A nanobody against a bacterial DUF6916 domain

The surface covered by this nanobody was a set of strands and adjoining loops on a bacterial DUF6916 domain-containing protein, where hydrophobic side chains lay among charged ones. All structures and binding effects described here were computed, and none was measured.

Target sequence: MQFFRLDHFAGHLNETFRVEIDQMSTPFVLVEARPLPYQPVAGMVREPFSLLFRHESAVLFPQRTYTMRHDGVGEFGIFLVPIARDRDGFIYQALFN

Starting nanobody: QVQLQESGGGLVQAGGSLRLSCAASGTIISIDALGWYRQAPGKERELVAGIFSDGEPNYADSVKSRFTISRDNAKNTVYLQMNSLKPEDTAVYYCAARRLGRRVSTYWGQGTQVTVSS

The two are predicted to dock like this:
């Protein structure tokens, strides 16, 4: 598992990340990067955080692991879950624990 | 400011049921999305159930068919009916609320403990 922390993403707010869907590069805009409330526990190596991405489309992509790419962060697997809908499209969340 | 208050947690035997409630309160800010998350000691926080703005629910695979999410938009309240509880459902359950706009605002509750004994 690639080890990410919140600060790897926080500087890229409002930047476009690319997600491979059906062999196409699909734009997902990072719209939130925030720490999660937590209690330190034995074996914890990272403060947990949440990322939210907006994808403008009428099409809902299912929750699963996708390949995501961004020039400043690299290429990585990310589990995305659709959590909200607005008139502009869908909001997807990734949790890093 | 939005404030979230969870209730309904407690101790229950395996096979039992609990109903969680999360009431959103605060100023004039409307709530566009609501969901339930859980975190067991030493485990990752995970989405349990969410409900889209059109009322369509989504569930984690581990709770599908056992848990039911519902929403009362007039009260800005979300409910989680948890049936056929298992010891692996033991966790702190958190409510999360989101207001969608040019930027997304996310609010978290303080959590309510659910303990399922074997």
């Amino acid at each position: 598992m690639q080890f990410f922390r919140l600060d790897h993403f926080a500087g890229h707010l409002n930047e476009t990340f690319r997600v491979e869907i059906d062999q196409m590069s699909t734009p997902f805009v990072l719209v939130e990067a925030r720490p999660l409330p937590y209690q330190p526990v034995a074996g914890m190596v990272r403060e947990p955080f949440s990322l939210l991405f907006r994808h403008e489309s009428a099409v809902l992509f299912p929750q699963r692991t996708y390949t995501m790419r961004h020039d400043g962060v690299g290429e990585f697997g990310i589990f995305l879950v659709p959590i909200a809908r607005d008139r502009d499209g869908f909001i997807y969340q990734a949790l890093f624990n | 400011q939005v404030q979230l208050q969870e209730s309904g947690g407690g101790l229950v035997q395996a096979g039992g049921s609990l109903r969680l409630s999360c009431a959103a309160s605060g100023t004039i800010i409307s709530i566009d999305a609501l969901g339930w998350y859980r975190q067991a000691p030493g485990k990752e926080r995970e989405l349990v159930a969410g409900i889209f703005s059109d009322g369509e629910p989504n569930y984690a695979d581990s709770v599908k068919s056992r848990f039911t999410i519902s929403r009362d938009n007039a009260k800005n309240t979300v409910y989680l009916q948890m049936n056929s509880l298992k010891p692996e459902d033991t966790a702190v359950y958190y409510c999360a609320a989101r207001r969608l706009g040019r930027r997304v605002s996310t609010y978290w509750g303080q959590g309510t403990q659910v303990t399922v004994s074997s």

Numbering ran sequentially along each chain, not by an antibody scheme. Residues belong to the nanobody unless labelled as the target's. Each design was made from, and compared with, the best so far, called the parent sequence.

The first design was F52L/L100P/R102Y/S105D. In CDR2, F52 had rested on target L60, P82, I83 and A84. In CDR3, L100 had lain against target A84, D86 and I91, while R102 and S105 grazed target R54 and E32. In the model, the mutations appeared to leave the nanobody far worse at binding, with no reliable pose. A smaller side chain at 52 and a loop constrained by proline were both plausible causes.

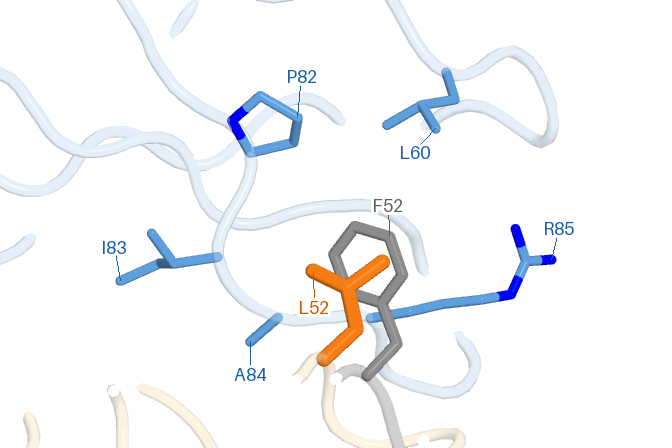
F52L beside target L60 and P82 to R85, with the old side chain gray, the new one orange and target residues blue. Only one of the repeated predictions is pictured each time, with dashes for its possible hydrogen bonds; the description keeps to bonds found in a majority of the models.

R98Y/V104I altered two CDR3 residues, R98 on target I83 and V104 on target V31 and L52. Predicted binding was weakened. Y98 kept the I83 contact and hydrogen-bonded to target Q93, but I104 traded target V31 for I91, and S53 lost its bond to the backbone of target R85. The new contacts evidently did not compensate.

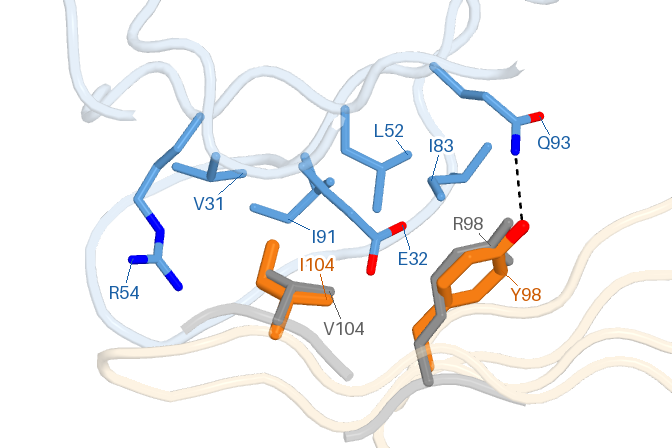
R98Y/V104I near target V31, L52, I83, I91 and Q93.

F52L/N58D/Y59R/S105Q changed F52 and S105 again, along with N58, hydrogen-bonded to the backbone of target P82, and Y59, which brushed target Q63. Computed affinity stood far below that of the parent sequence, and no pose was credible. Besides the lost ring at 52, aspartate could not donate a hydrogen bond as asparagine could.

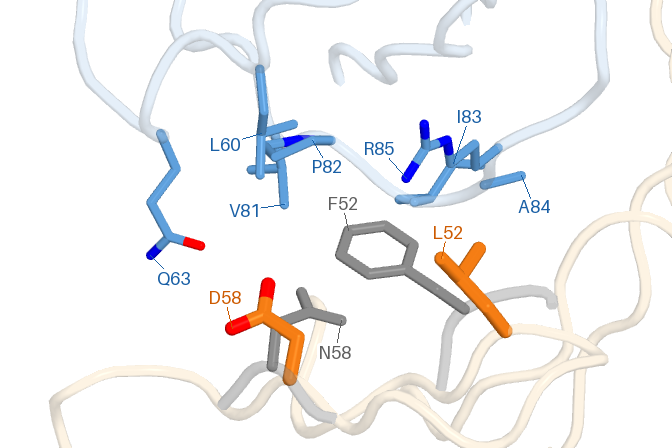
F52L/N58D overlaid on the parent pose, near target L60, Q63 and P82 to A84.

In I28T/P57T/Y59G/R98F, I28 and P57 had made no lasting contact, Y59 had skimmed target Q63, and R98 had lain on target I83. The variant was predicted to bind better and became the parent sequence. F98 stayed on I83, and E56 gained a salt bridge to target R85, although a few contacts elsewhere lapsed. An uncharged ring probably suited the hydrophobic isoleucine, but no mutation could be credited alone.

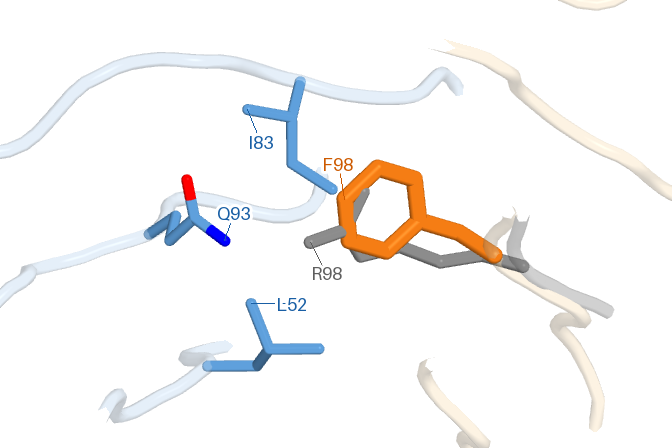
R98F beside target L52, I83 and Q93.

D54W/L100W/R102Q/T106W replaced D54, salt-bridged to target R85; L100, on target A84, D86 and I91; R102, which had no steady partner; and T106, hydrogen-bonded to target E32 and R34. This sequence was predicted to bind far more loosely and found no dependable pose. The tryptophans probably crowded the interface while removing polar bonds.

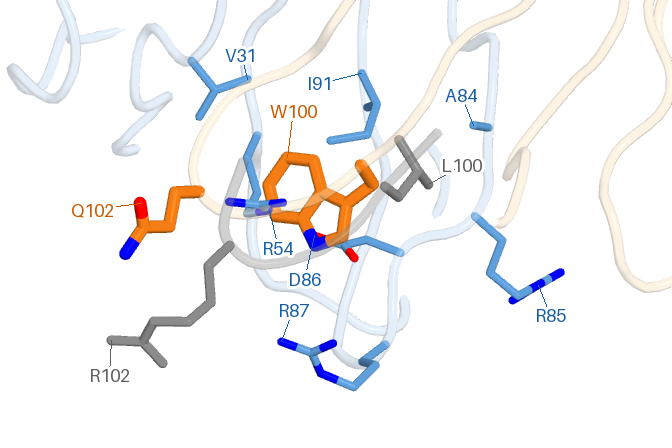
L100W/R102Q overlaid on the parent pose, near target R54, A84 to R87 and I91.

D32Y/S105F changed D32, a CDR1 residue without steady contact, and S105, at the fringe of target E32. In the model, the pair appeared to improve binding, and it was carried forward. Neither ring touched the target consistently. L100 gained target R85 and V104 shifted from target V31 to L52, but the contacts did not clearly explain the improvement.

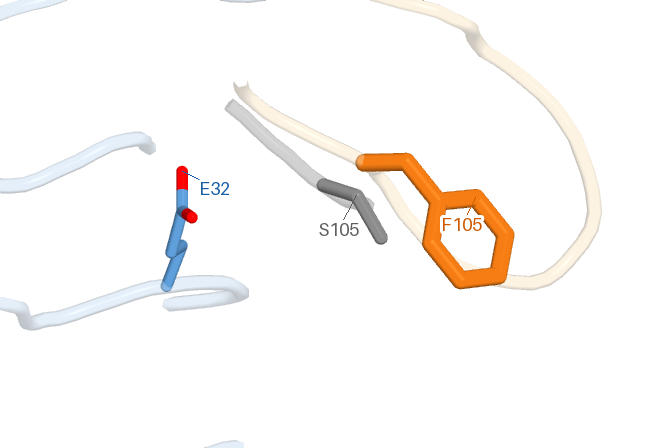
S105F beside target E32.

F52Y/T106I altered F52, then spanning target P82 to R85, and T106, still bonded to target E32 and R34. Predicted binding was greatly weakened, and the pose became uncertain. Tyrosine may have added a hydroxyl where there was no room, while isoleucine removed one suited to the glutamate.

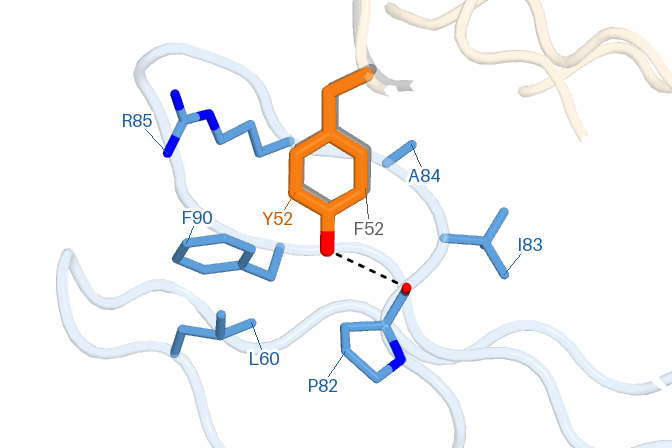
F52Y beside target L60, P82 to R85 and F90.

E56F/F98H replaced E56, salt-bridged to target R85, and F98, on target I83. Computed affinity stood above that of the parent sequence, which this design replaced. F56 packed on target L60 and H98 remained on I83. F105 now met target R34, and the G101 backbone bonded to target D86, though L100 lost some packing. Covering a leucine may have been worth more than an exposed salt bridge, especially as D54 could still pair with R85.

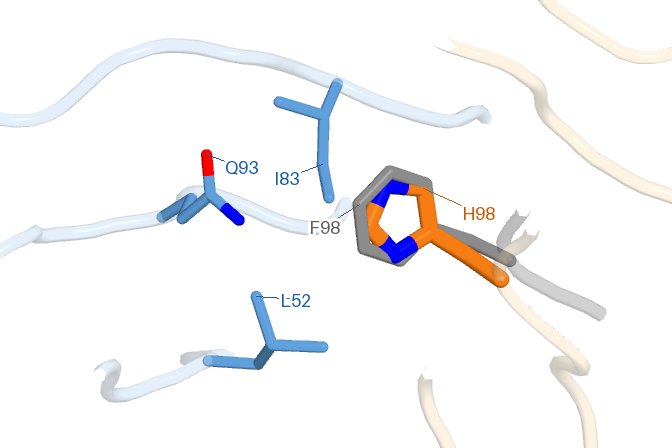
F98H beside target L52, I83 and Q93.

L100V/G101Y/R102Y/V104I rebuilt much of CDR3. L100 had touched target A84 and D86, the G101 backbone had bonded to target R54 and D86, R102 had grazed target R87, and V104 had rested on target V31. The variant was predicted to bind far worse. V100 and I104 still packed against the target, but neither tyrosine made steady contact. The backbone bonds at 101 disappeared, perhaps because they needed a conformation favored by glycine.

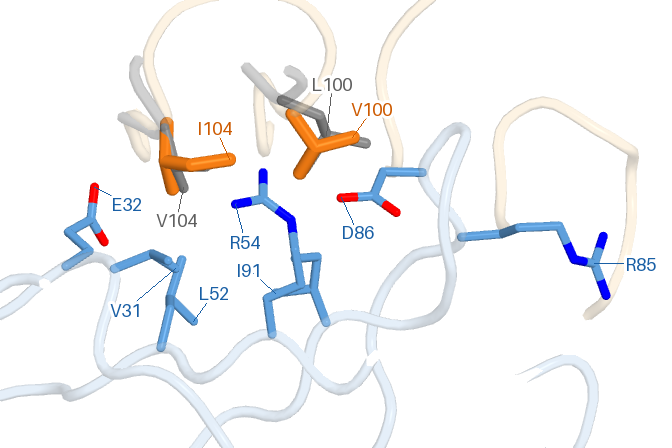
L100V/V104I near target V31, E32, D86 and I91.

N58G/L100I/F105Y/T106D changed residues that had engaged, in order, the target's P82 backbone, A84 and D86, R34, and E32. The sequence was expected to bind far more loosely, with no convincing pose. Glycine removed a side-chain hydrogen bond, and aspartate at 106 probably repelled target E32.

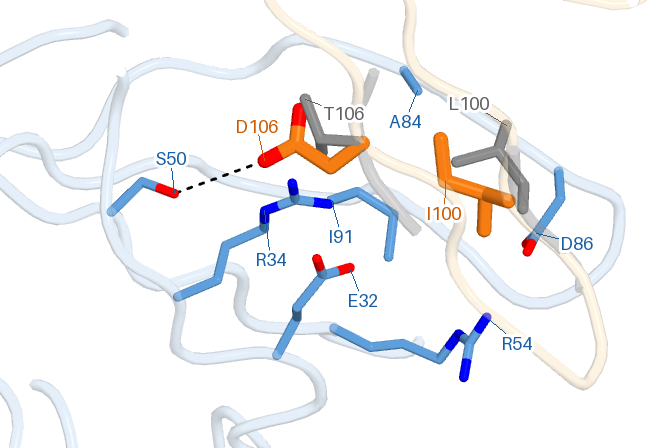
L100I/T106D near target E32, R34, A84 and D86.

H98F/R103K changed H98, on target I83, and R103, which lacked steady contact. In the model, binding appeared no better or worse, and the parent sequence was retained. F98 kept the same partner, while a backbone bond was gained at G59 and another lost at G101. Either ring seemed adequate, suggesting that the earlier gain from E56F/F98H owed more to F56.

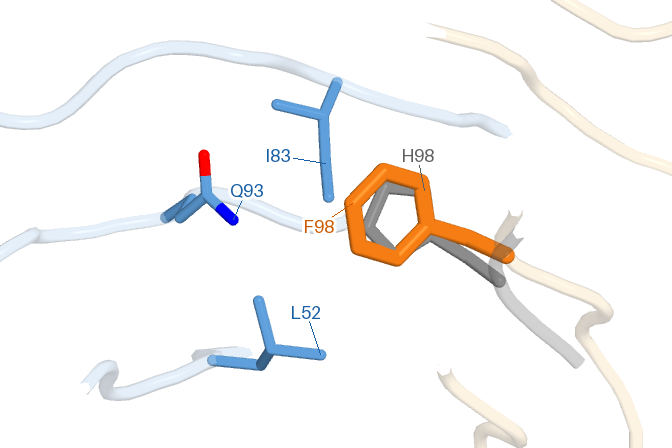
H98F beside target L52, I83 and Q93.

D54E/V104A lengthened the acid paired with target R85 and trimmed the valine on target V31. Predicted binding was sharply weakened, leaving no reliable pose. Since the charge was conserved, altered salt-bridge geometry or lost hydrophobic packing may have been responsible.

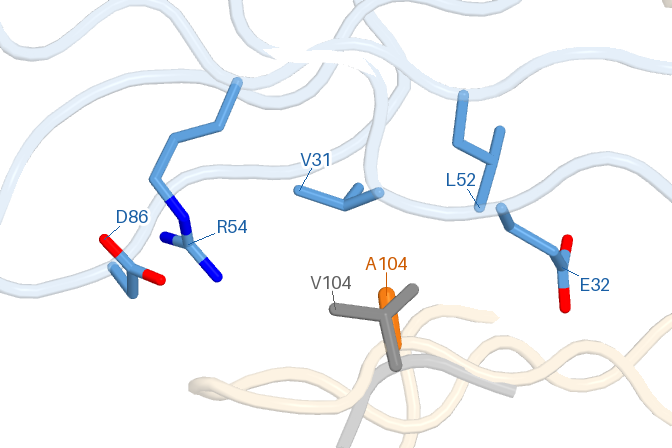
V104A near target V31, E32 and L52.

D54Y/F56D/G59Y/T106P replaced D54, F56 and G59, which had met target R85, L60 and, faintly, Q63, together with T106, bonded to target E32 through side chain and backbone. Computed affinity stood far below the parent's, and no pose was trustworthy. Proline lacked both the hydroxyl and the amide hydrogen of threonine, and the CDR2 changes probably cost a salt bridge and hydrophobic packing.

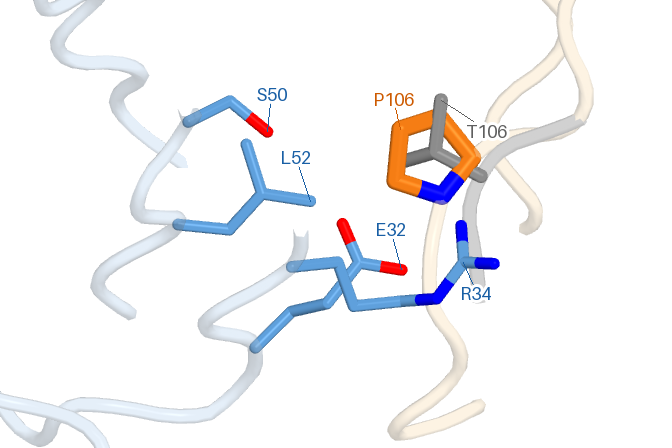
T106P overlaid on the parent pose, near target E32 and R34.

G59Q/F105L changed G59, at the edge of target Q63, and F105, packed on target R34. The variant was predicted to bind far worse. Q59 made a backbone bond to Q63, but L105 lost R34 and only brushed target E32, and backbone bonds from G101 and T106 lapsed. The ring may have helped to seat CDR3.

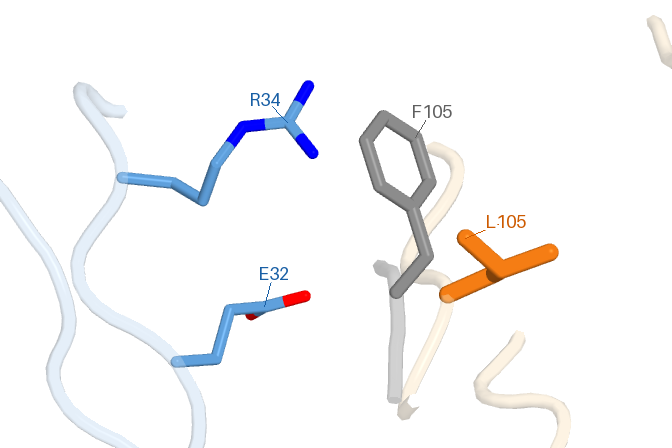
F105L beside target E32 and R34.

G59Y/F105S altered the same residues, beside target Q63 and on target R34. The sequence was predicted to bind more loosely. Again position 59 bonded to Q63, position 105 left R34, and G101 lost target D86. The smaller serine design suffered less than the leucine design, so side-chain size at 105 was not a sufficient explanation.

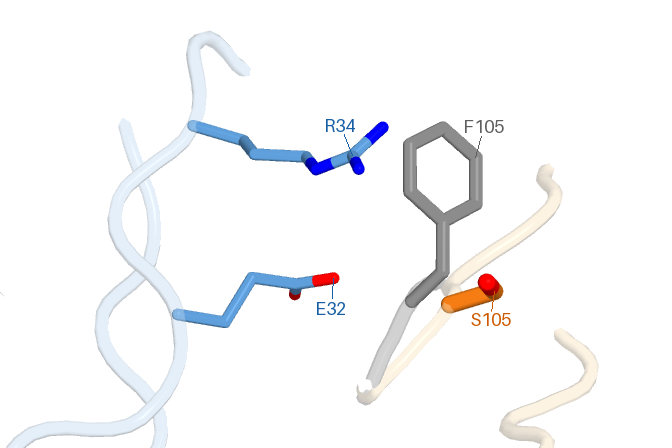
F105S beside target E32 and R34.

A33S/L100V changed A33, in CDR1 against target A84, and L100, on target A84 and D86. In the model, binding appeared essentially unchanged, and the parent sequence stayed. S33 added a hydrogen bond to the backbone of target I83, while V100 exchanged target A84 for I91. Valine thus seemed tolerable, pointing to the other mutations in L100V/G101Y/R102Y/V104I as the likelier cause of that loss.

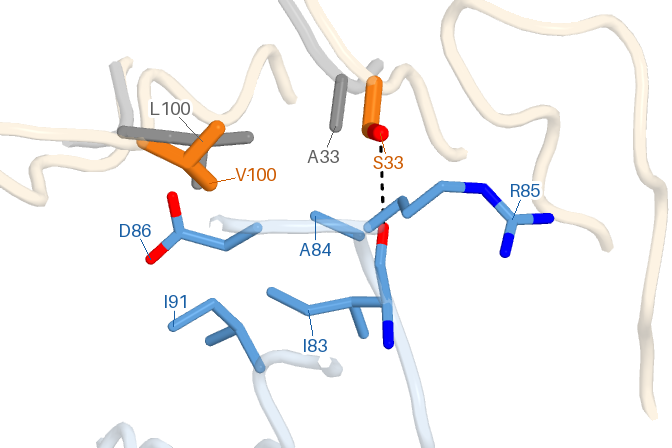
A33S/L100V near target I83, A84, D86 and I91.

F56S/G59Y/H98R/F105S replaced the rings on target L60, I83 and R34, as well as the glycine near target Q63. Predicted binding was greatly weakened, with no credible pose. Because G59Y/F105S alone had done less harm, F56S, H98R or both probably deepened the loss.

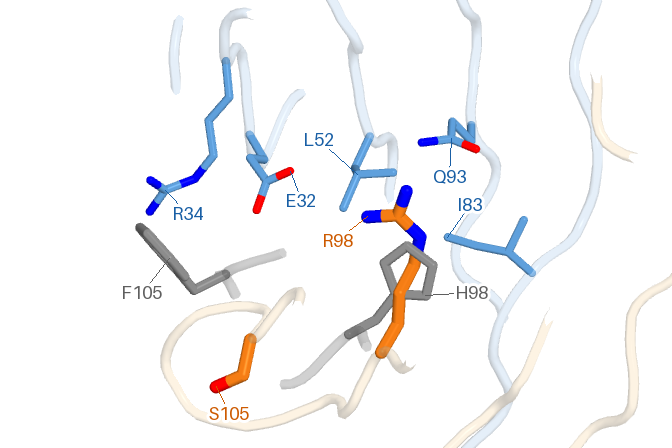
H98R/F105S near target E32, R34, I83 and Q93.

H98R/F105Y changed the rings on target I83 and R34. Computed affinity stood far below that of the parent sequence, again without a reliable pose. Arginine had been accommodated in the starting nanobody, so it may have fitted the altered loop poorly, or the added hydroxyl at 105 may have interfered.

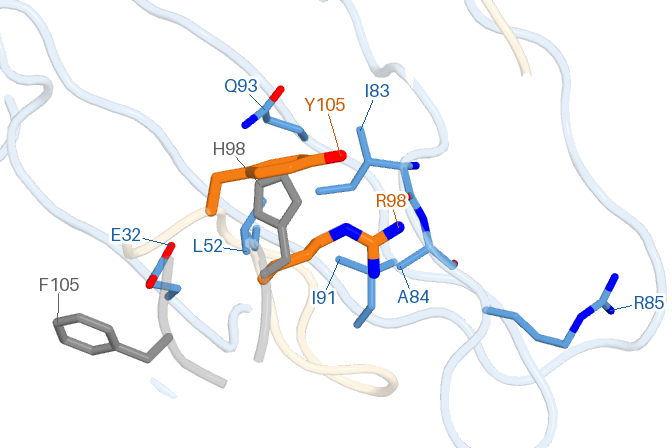
H98R/F105Y overlaid on the parent pose, near target E32, I83 and Q93.

The best design overall carried I28T/D32Y/E56F/P57T/Y59G/R98H/S105F. It was predicted to bind far better than the starting nanobody, with moderate confidence in the modelled interface.

Final nanobody: QVQLQESGGGLVQAGGSLRLSCAASGTTISIYALGWYRQAPGKERELVAGIFSDGFTNGADSVKSRFTISRDNAKNTVYLQMNSLKPEDTAVYYCAAHRLGRRVFTYWGQGTQVTVSS

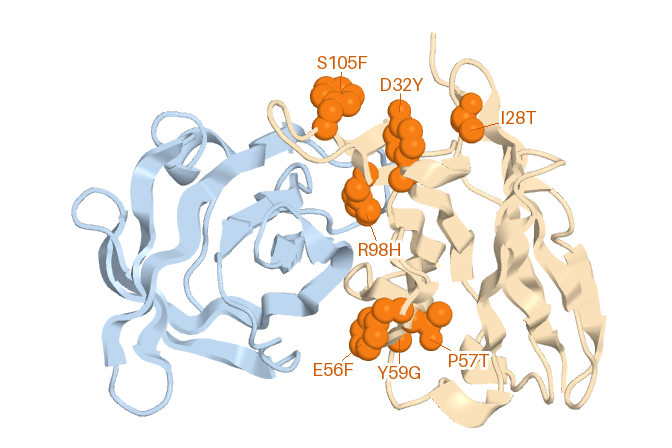
The final complex, with the target pale blue, the nanobody pale orange and the changed side chains as orange spheres.

The predictions favored rings on this surface: phenylalanine at 52 over target P82 to R85 and F90, at 56 on target L60 and at 105 on target R34, with histidine or phenylalanine at 98 on target I83. They favored modest aliphatic residues in CDR3, leucine or valine at 100 and valine at 104. Polar anchoring came from D54 to target R85, N58 to the backbone of target P82, the G101 backbone to target R54 and D86, and T106 to target E32. Framework residues Y37, E44, R45 and W108, never varied, covered target L36, P37, Q93, L95 and N97.

The predictions argued against replacing F52 or those polar anchors, even conservatively, against bulk or proline at 100, and against restoring arginine at 98 or exchanging the phenylalanine at 105. Because mutations always came in groups, each of these preferences remained an inference.